Improving a computed minibinder against a coagulation factor VIII-like protein, one mutant at a time

Target, a coagulation factor VIII-like protein from Amniota (possibly one domain of it): CSMPLGMESKSILNEQITASSWVDNVFATWSPFLARLNLKGRINAWRPEVDSTAEWLQVNFKKIVRVTGLITQGAKSAFTHMFVKEFSLSTSIDGQNWTSVLQHGEKQVFQGNHDYFQPVMNFLDVPFFAKYLRIHPLKWNKHIALRMEVLGCDNEQTDS
Starting binder, a 93-residue minibinder: GEDEEDEDEEGEGGESPERRARREAKIREKLMELPEIRNLPLYMKEVVNDGVDNLKNVDPDTMSPEELKAEVTKKMKPEDVQEYLAEYKAELQ

Computed backbone of the complex, before any changes:
């Protein structure tokens, strides 16, 4: 299963999308709920308050889902092309205890975007059942900026 | 690797992300002291913010608001501003 779980369609509501921080000032606000694949606009993505590997964006699916992949996309801030080049993922059932997505027993580093506009798709080697997903930027161009879609299906569907 | 444009503007190695955020916040605060900045429409404030986000080696504690505006303006090349305004105008259509 690899259906969009609702970032782009907005079936995942704004309040379900949170982050470690975001840019919020009188000049610009790059809120977590803007991290939706293909969102249009001048400010159309999430940007953390600081550009560091400690930052994350979180989706609360409100139910346990099977997560099979992720599509990521960057953004443009006036003149600056911003995108996440590499990232890791973590998942949780309870929102408290987090499990890193692994490849061959080690934390998987996913290859992300190469420009501000083209989506890049990554599938998990081993799908997870999760209620919460976090994306953790590791490398980026200029600034962290992120739009995304989560791929998977409801856990009531057991065909894979 | 980070082999992209604008990447070699010195300064990243000497400042923590948290100090950078505080520095940028102070720059924004001082820029808002200028009526010409305060009164900009939102789409132009976005341009100013892009400039602030990309400033390096700028110490707001030793610079006047006018000096800070000058530094931000250096990042606003005419061709980039023209492209941005064309994109904004197209979005209004």
């Amino acid at each position: 299963c690899s259906m969009p779980l609702g970032m782009e369609s907005k079936s995942i509501l704004n309040e379900q999308i949170t982050a470690s921080s975001w840019v919020d000032n009188v000049f610009a606000t790059w809120s977590p709920f803007l991290a939706r694949l293909n969102l249009k606009g001048r400010i159309n993505a999430w940007r953390p308050e600081v550009d560091s590997t400690a930052e994350w964006l979180q989706v609360n699916f409100k139910k346990i889902v099977r997560v099979t992949g992720l599509i990521t996309q960057g953004a443009k801030s006036a003149f600056t092309h911003m995108f996440v080049k590499e990232f890791s993922l973590s998942t949780s059932i309870d929102g408290q205890n987090w499990t890193s997505v692994l490849q061959h027993g080690e934390k998987q580093v996913f290859q992300g975007n190469h420009d501000y506009f083209q989506p890049v798709m990554n599938f998990l080697d081993v799908p997870f059942f999760a209620k919460y997903l976090r994306i953790h930027p590791l490398k980026w161009n200029k600034h962290i900026a992120l739009r995304m879609e989560v791929l998977g299906c409801d856990n009531e569907q057991t065909d894979s | 690797g980070e082999d992209e444009e604008d990447e070699d503007e010195e300064g990243e190695g000497g400042e923590s992300p948290e100090r950078r955020a505080r520095r940028e916040a102070k720059i924004r605060e001082k820029l808002m002291e200028l009526p010409e900045i305060r009164n900009l429409p939102l789409y132009m404030k976005e341009v100013v913010n892009d400039g602030v986000d990309n400033l390096k080696n700028v110490d707001p504690d030793t610079m006047s608001p006018e000096e800070l505006k000058a530094e931000v303006t250096k990042k606003m090349k005419p061709e980039d501003v023209q492209e941005y305004l064309a994109e904004y105008k197209a979005e209004l259509q």

Every structure and every outcome described here is computed: the effects are predicted changes in binding, and nothing has been measured.

The binder sits on a patch of the target built from several loops and strands. At its centre is F27, a large aromatic side chain on a loop with N25, V26 and A28. Around it lie a second loop carrying R42 and I43, the nearby residues R47, E49 and V50, a strand region running through K76, S77, A78, F79 and T80, and finally K142 and H143. The patch therefore offers greasy surface at F27, I43 and F79, and positive charge at R42, R47 and K76. The starting binder meets the greasy part with R28 and M32 of helix 1, I37 of helix 2, and K45, V48 and N49 of helix 3. It meets the positive part with acids: D53 forms a salt bridge with R47, E83 and E87 with K76, and E91 with R42. D50 adds hydrogen bonds to S77 and T80.

The first mutant carries L31→V, in helix 1 of the binder. The predicted effect is negative, so the starting binder remains the working design. L31 has no steady contact with the target, and V31 is not placed reliably by the model. The contacts do not explain the loss. Valine is the smaller greasy side chain, so weaker packing near the neighbouring M32 is possible, but that is only an inference.

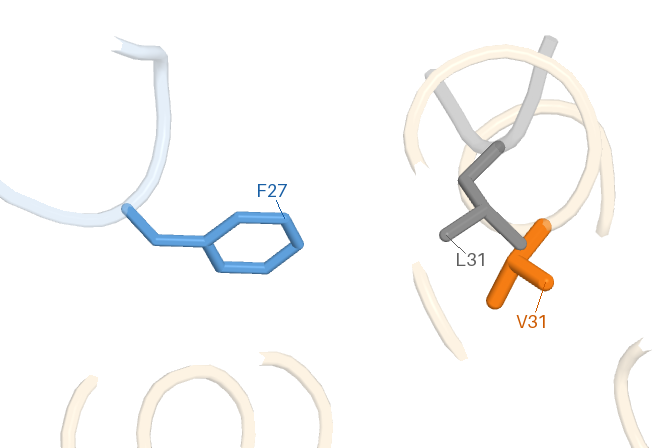
Close-up of L31→V near target residue F27, with the old side chain in gray, the new one in orange and the target in blue. Here and below, any dashes link polar atoms that lie close in one sampled model; only those that persist from model to model count as bonds in the text.

The next mutant carries N49→S, in helix 3. The predicted effect is positive, and this mutant becomes the working design. Both N49 and S49 touch the target's F27, so the direct contact survives. Around it, Y43 of the binder now reaches R42, V47 moves from F79 to A78, and the side chain of D50 gains a hydrogen bond to the backbone of A78. A likely reason is size: serine stays polar but takes less room beside F27, which may let the helix settle more favourably.

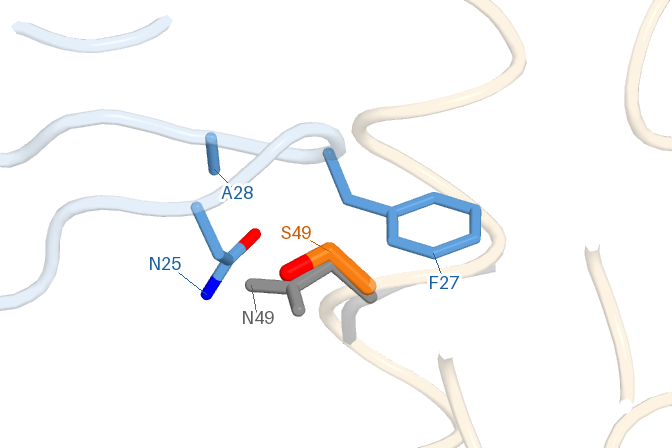
Close-up of N49→S with target residues N25, F27 and A28.

D3→Q comes next, in the loop at the start of the binder. The predicted effect is neutral, and the working design stays as it was. D3 has no steady contact with the target, while Q3 only grazes H114 and D115. The substitution removes a negative charge, but at a place so loosely connected to the interface that the charge probably matters little.

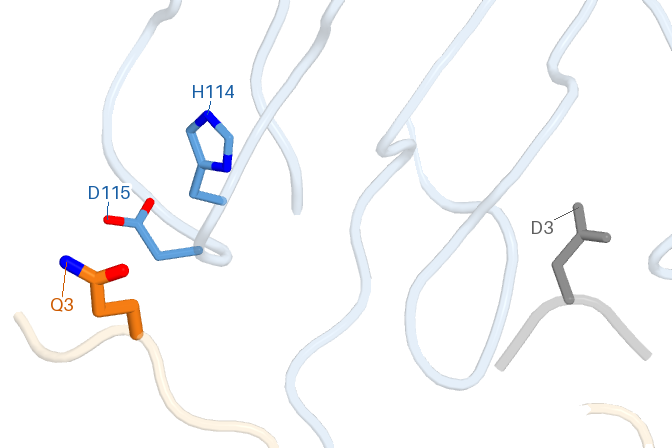
Close-up of D3→Q with target residues H114 and D115, the old binder laid onto the new pose.

The following mutant returns to helix 3 with S49→F. The predicted effect is strongly negative, and serine is kept. S49 rests against the target's F27; for F49 the model gives no dependable placement. Phenylalanine could in principle stack with another aromatic ring, but it is far larger than serine, and the likely reading is that this position lacks the room for it.

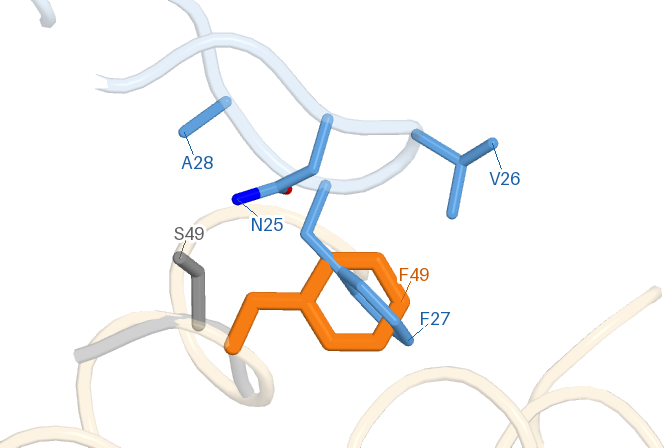
Close-up of S49→F with target residues N25, V26, F27 and A28, the variant laid onto the earlier design's pose.

Three substitutions arrive together in the next mutant: E2→I in the leading loop, E46→V in helix 3 and M76→Q in a loop before helix 5. The predicted effect is positive, and all three are carried into the working design. Position 2 lacks a steady target contact before and after. E46 touches R42 and I43 and forms a salt bridge with R42; V46 gives up that bridge and keeps I43. Q76 still meets F79, as M76 does. The whole pose shifts as well: L31 now touches F27, while V47 and Y84 touch F79, at the cost of S49's contact with F27, V47's with A78 and D50's hydrogen bond to the backbone of A78. Valine plausibly suits the greasy I43, but the three substitutions are not separated, so none can claim the gain.

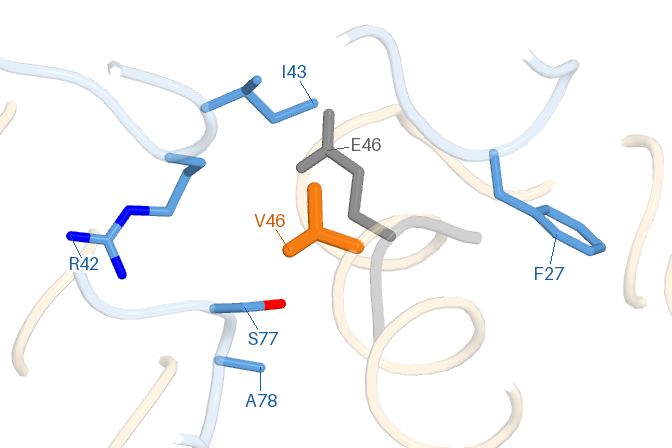
Close-up of E46→V with target residues F27, R42, I43, S77 and A78.

R28→M follows, in helix 1. The predicted effect is strongly negative, and R28 stays. The arginine lies against N25 and F27 of the target, whereas M28 is not confidently positioned. Methionine is greasy and flexible enough to suit F27, but it lacks the positive charge, and that missing charge is the likeliest reason for the loss.

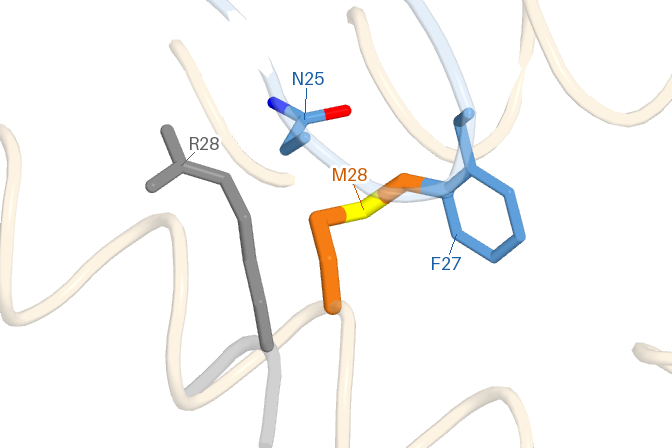
Close-up of R28→M with target residues N25 and F27.

The same position is then tried as R28→F. Again the predicted effect is strongly negative, and the working design does not change. This time the new side chain is placed, and it touches the same two residues, N25 and F27. What disappears lies elsewhere: L31's contact with F27 and the hydrogen bond from D50's side chain to the backbone of F79. Keeping the contacts evidently does not make up for losing arginine, which again suggests that its charge matters here.

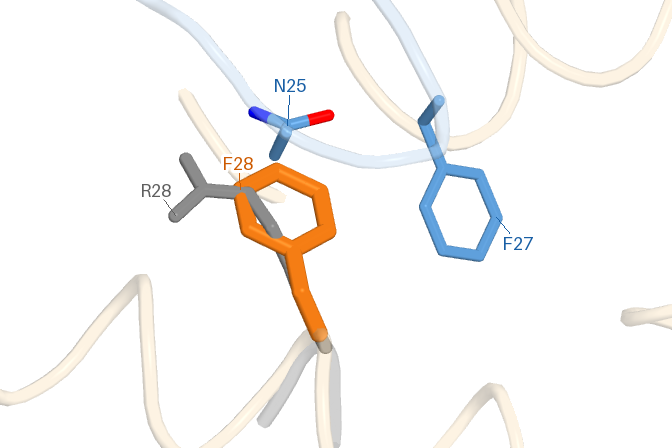
Close-up of R28→F with target residues N25 and F27.

The next mutant carries E87→K, in helix 5. The predicted effect is negative, and the glutamate is kept. E87 forms a salt bridge with K76 of the target. K87 cannot, since both side chains are positive, and it makes only slight contact with R42 and Y116. D53 gains a hydrogen bond from its backbone to H143, while L31 loses F27. The simplest explanation is charge: a lysine here faces a target surface that is already positive.

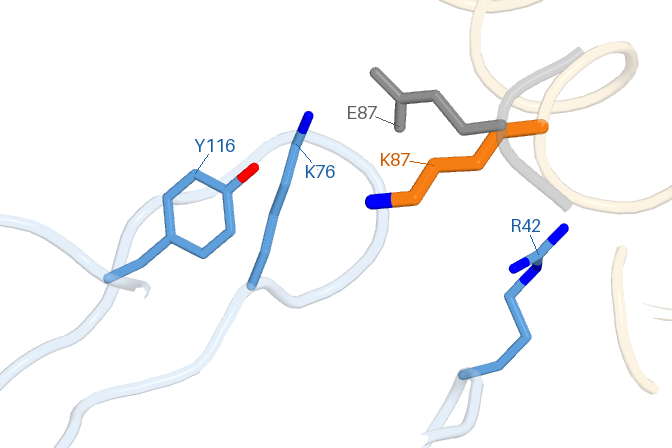
Close-up of E87→K with target residues R42, K76 and Y116.

Three substitutions come together next: K45→E in helix 3, with Y84→F and E87→Q in helix 5. The predicted effect is strongly negative, and none is adopted. In the working design K45 lies against F27, Y84 touches R42, A78 and F79, and E87 bridges to K76. None of the three replacements is placed with confidence. The set reverses one charge, removes another and strips a hydroxyl group, and any of these changes could hurt; this mutant cannot say which does.

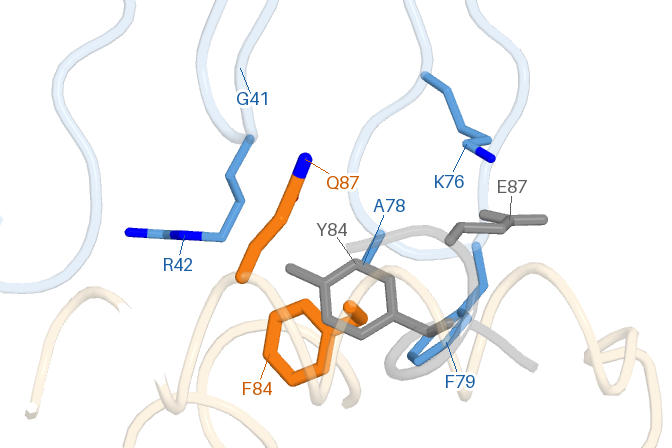
Close-up of Y84→F and E87→Q with target residues G41, R42, K76, A78 and F79.

Another trio follows: E5→D in the leading loop, R20→W in helix 1 and D50→N in helix 3. The predicted effect is strongly negative, and the working design stands. E5 only brushes K142, and R20 has no steady target contact. D50 is far busier: it touches S77, A78 and F79, and hydrogen-bonds to T80 and to the backbone of F79 and T80. No new side chain has a reliable position. Asparagine is close to aspartate in size but uncharged, so the lost charge at 50 may contribute, though the bulky tryptophan at 20 may too.

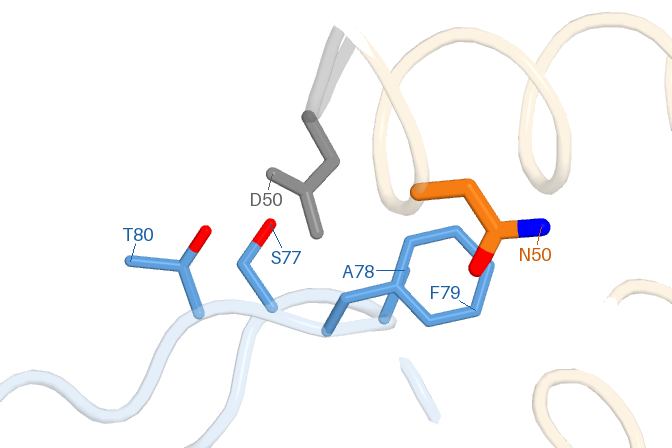
Close-up of D50→N with target residues S77, A78, F79 and T80, the variant laid onto the earlier design's pose.

The next mutant stays within helix 3, with V46→E, D50→E and D53→E. The predicted effect is strongly negative, and all three are dropped. V46 touches I43, D50 makes the hydrogen bonds just described, and D53 holds a salt bridge with R47. The model places none of the glutamates confidently. At 50 and 53 the charge is kept and only the length grows, so a tight fit around one of these acids is a possible cause. So is the return of a charged side chain beside I43, and the blame stays shared.

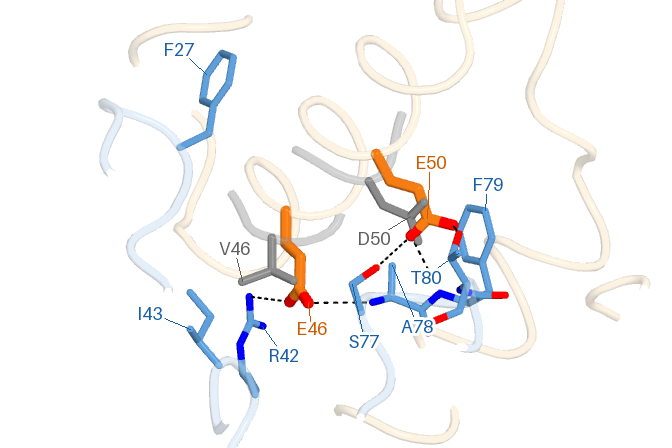
Close-up of V46→E and D50→E with target residues F27, R42, I43, S77, A78, F79 and T80.

V47→L is a single substitution in helix 3. The predicted effect is negative, and valine remains. Both side chains touch the target's F79, so the direct contact is not what changes; the recorded difference is that L31 no longer reaches F27. Leucine is slightly larger than valine, and that extra bulk may disturb the neighbouring fit, but the contacts give only a partial explanation.

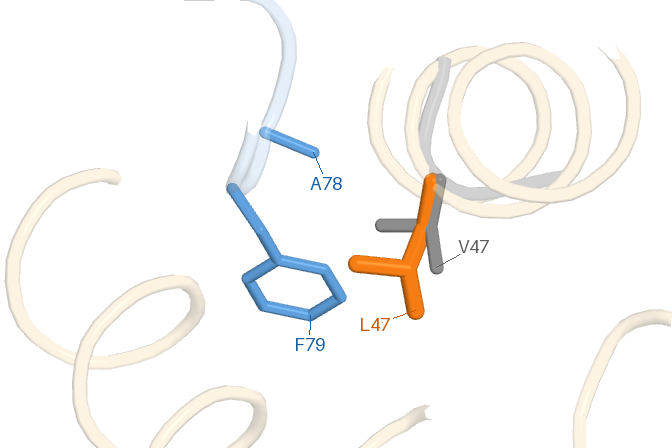
Close-up of V47→L with target residues A78 and F79.

I2→M in the leading loop, D50→F in helix 3 and Y84→R in helix 5 are tried together. The predicted effect is strongly negative, and the working design is unchanged. Position 2 has no steady target contact. D50 and Y84, by contrast, both sit at the heart of the strand contact, with Y84 also touching R42. None of the new side chains has a trustworthy position. Phenylalanine cannot replace aspartate's hydrogen bonds, and arginine brings positive charge towards R42; either could explain the loss, and the mutant does not separate them.

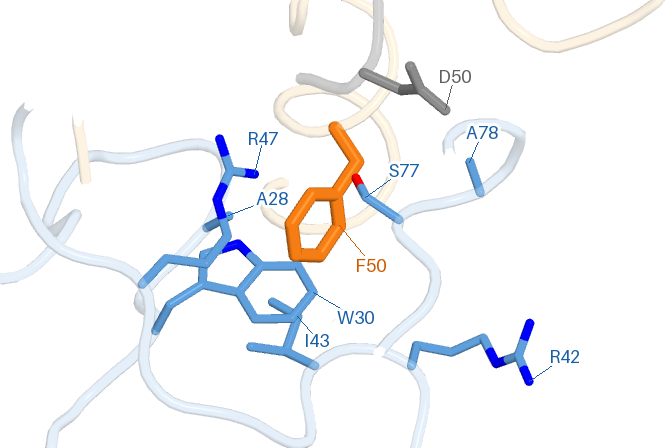
Close-up of D50→F with target residues A28, W30, R42, I43, R47, S77 and A78, the variant laid onto the earlier design's pose.

The next mutant combines G1→Q at the first residue, D53→E in helix 3 and E87→D in helix 5. The predicted effect is neutral, and the working design is retained. Position 1 has no steady contact either way. E53 keeps the salt bridge with R47, since it carries the same charge. D87 loses the steady contact with K76, perhaps because aspartate is shorter, and D50 loses its hydrogen bond to the backbone of F79. These losses do not show up as a net predicted change, though opposing effects within the trio could be hidden.

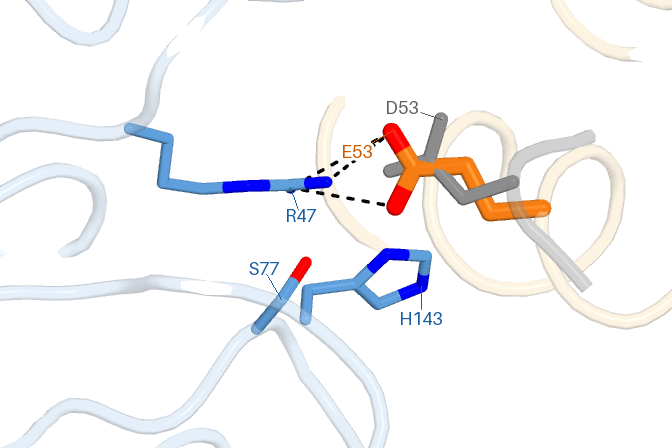
Close-up of D53→E with target residues R47, S77 and H143.

R20→L in helix 1, I37→V in helix 2 and D50→S in helix 3 come as a set. The predicted effect is strongly negative, and none is carried forward. R20 lacks a steady target contact, I37 lies against F27, and D50 holds its hydrogen bonds at F79 and T80. The replacements have no confident placement. Serine is polar but short and uncharged, so it may be a poor stand-in for aspartate, yet the smaller valine at 37 and the lost charge at 20 remain possible causes.

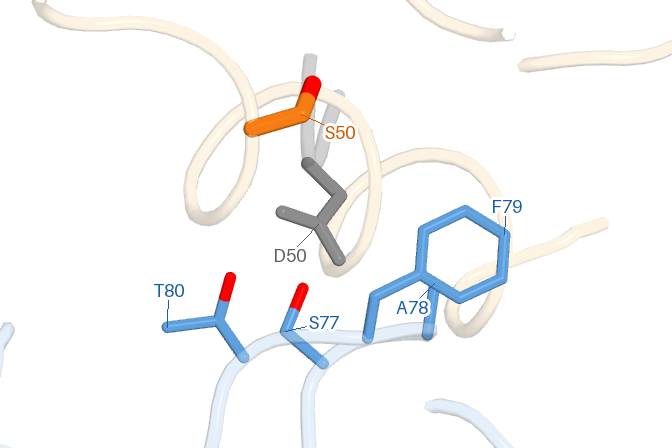
Close-up of D50→S with target residues S77, A78, F79 and T80, the variant laid onto the earlier design's pose.

A21→V follows, in helix 1. The predicted effect is positive, and this mutant becomes the working design. A21 only just meets V50 of the target; V21 makes light contact with both V50 and E49. Valine offers a little more greasy surface than alanine, which plausibly suits V50, although the change in contacts is small.

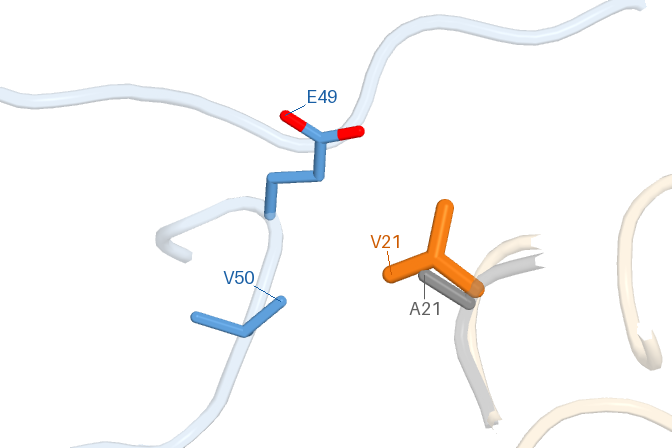
Close-up of A21→V with target residues E49 and V50.

The last mutant carries K45→E alone, in helix 3. The predicted effect is strongly negative, and lysine stays. K45 rests firmly against F27, whereas E45 makes only faint contact with F27 and R42. The glutamate's attraction to the positive R42 apparently does not compensate for the weakened hold on F27. This also sheds light on the earlier trio containing K45→E: that substitution is harmful by itself in the model, whatever its two partners add.

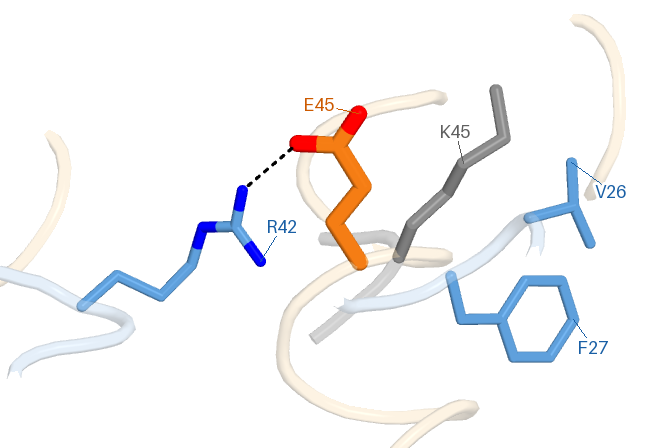
Close-up of K45→E with target residues V26, F27 and R42.

The overall best is therefore the mutant completed by A21→V, which also carries E2→I, E46→V, N49→S and M76→Q. Its predicted effect relative to the starting binder is strongly positive, and its interface is modelled with confidence.

Final design: GIDEEDEDEEGEGGESPERRVRREAKIREKLMELPEIRNLPLYMKVVVSDGVDNLKNVDPDTMSPEELKAEVTKKQKPEDVQEYLAEYKAELQ

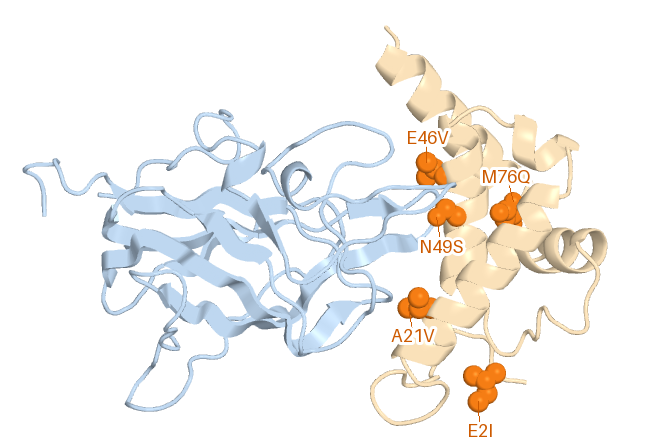
The whole final complex, with the target in pale blue, the binder in pale orange and the side chains that differ from the start as orange spheres.

Taken together, the predictions favor a binder that surrounds F27, keeps acids facing the target's positive residues, and fits closely along the strand from K76 to T80. Around F27, position 28 wants arginine, since both methionine and phenylalanine fail there, and position 45 wants lysine rather than glutamate. Position 49 wants a small polar side chain: serine is predicted to beat asparagine, and phenylalanine does badly. M32, I37 and V48 supply greasy contact with F27; of these only I37 is varied, and only within a losing set.

Along the strand, valine is preferred to leucine at 47, against F79. Aspartate at 50 looks important, because asparagine, glutamate, phenylalanine and serine all appear in strongly negative mutants, but each arrives with other substitutions, so the case is suggestive rather than proven. Y84 deserves similar caution. Position 87 should not be made positive; aspartate is tolerated there within a neutral trio, so the exact salt bridge with K76 may matter less than avoiding a lysine. At 53, an acid facing R47 is the sensible choice, with glutamate accepted in one set and present in a losing one.

At the edges, a modest greasy side chain at 21 helps near V50, and valine at 46 beside I43 belongs to a winning set without being isolated. Leucine at 31 is preferred to valine, for reasons the contacts leave open. The things to avoid are large side chains in tight places, and charge changes at positions that already face F27 or the positive patch.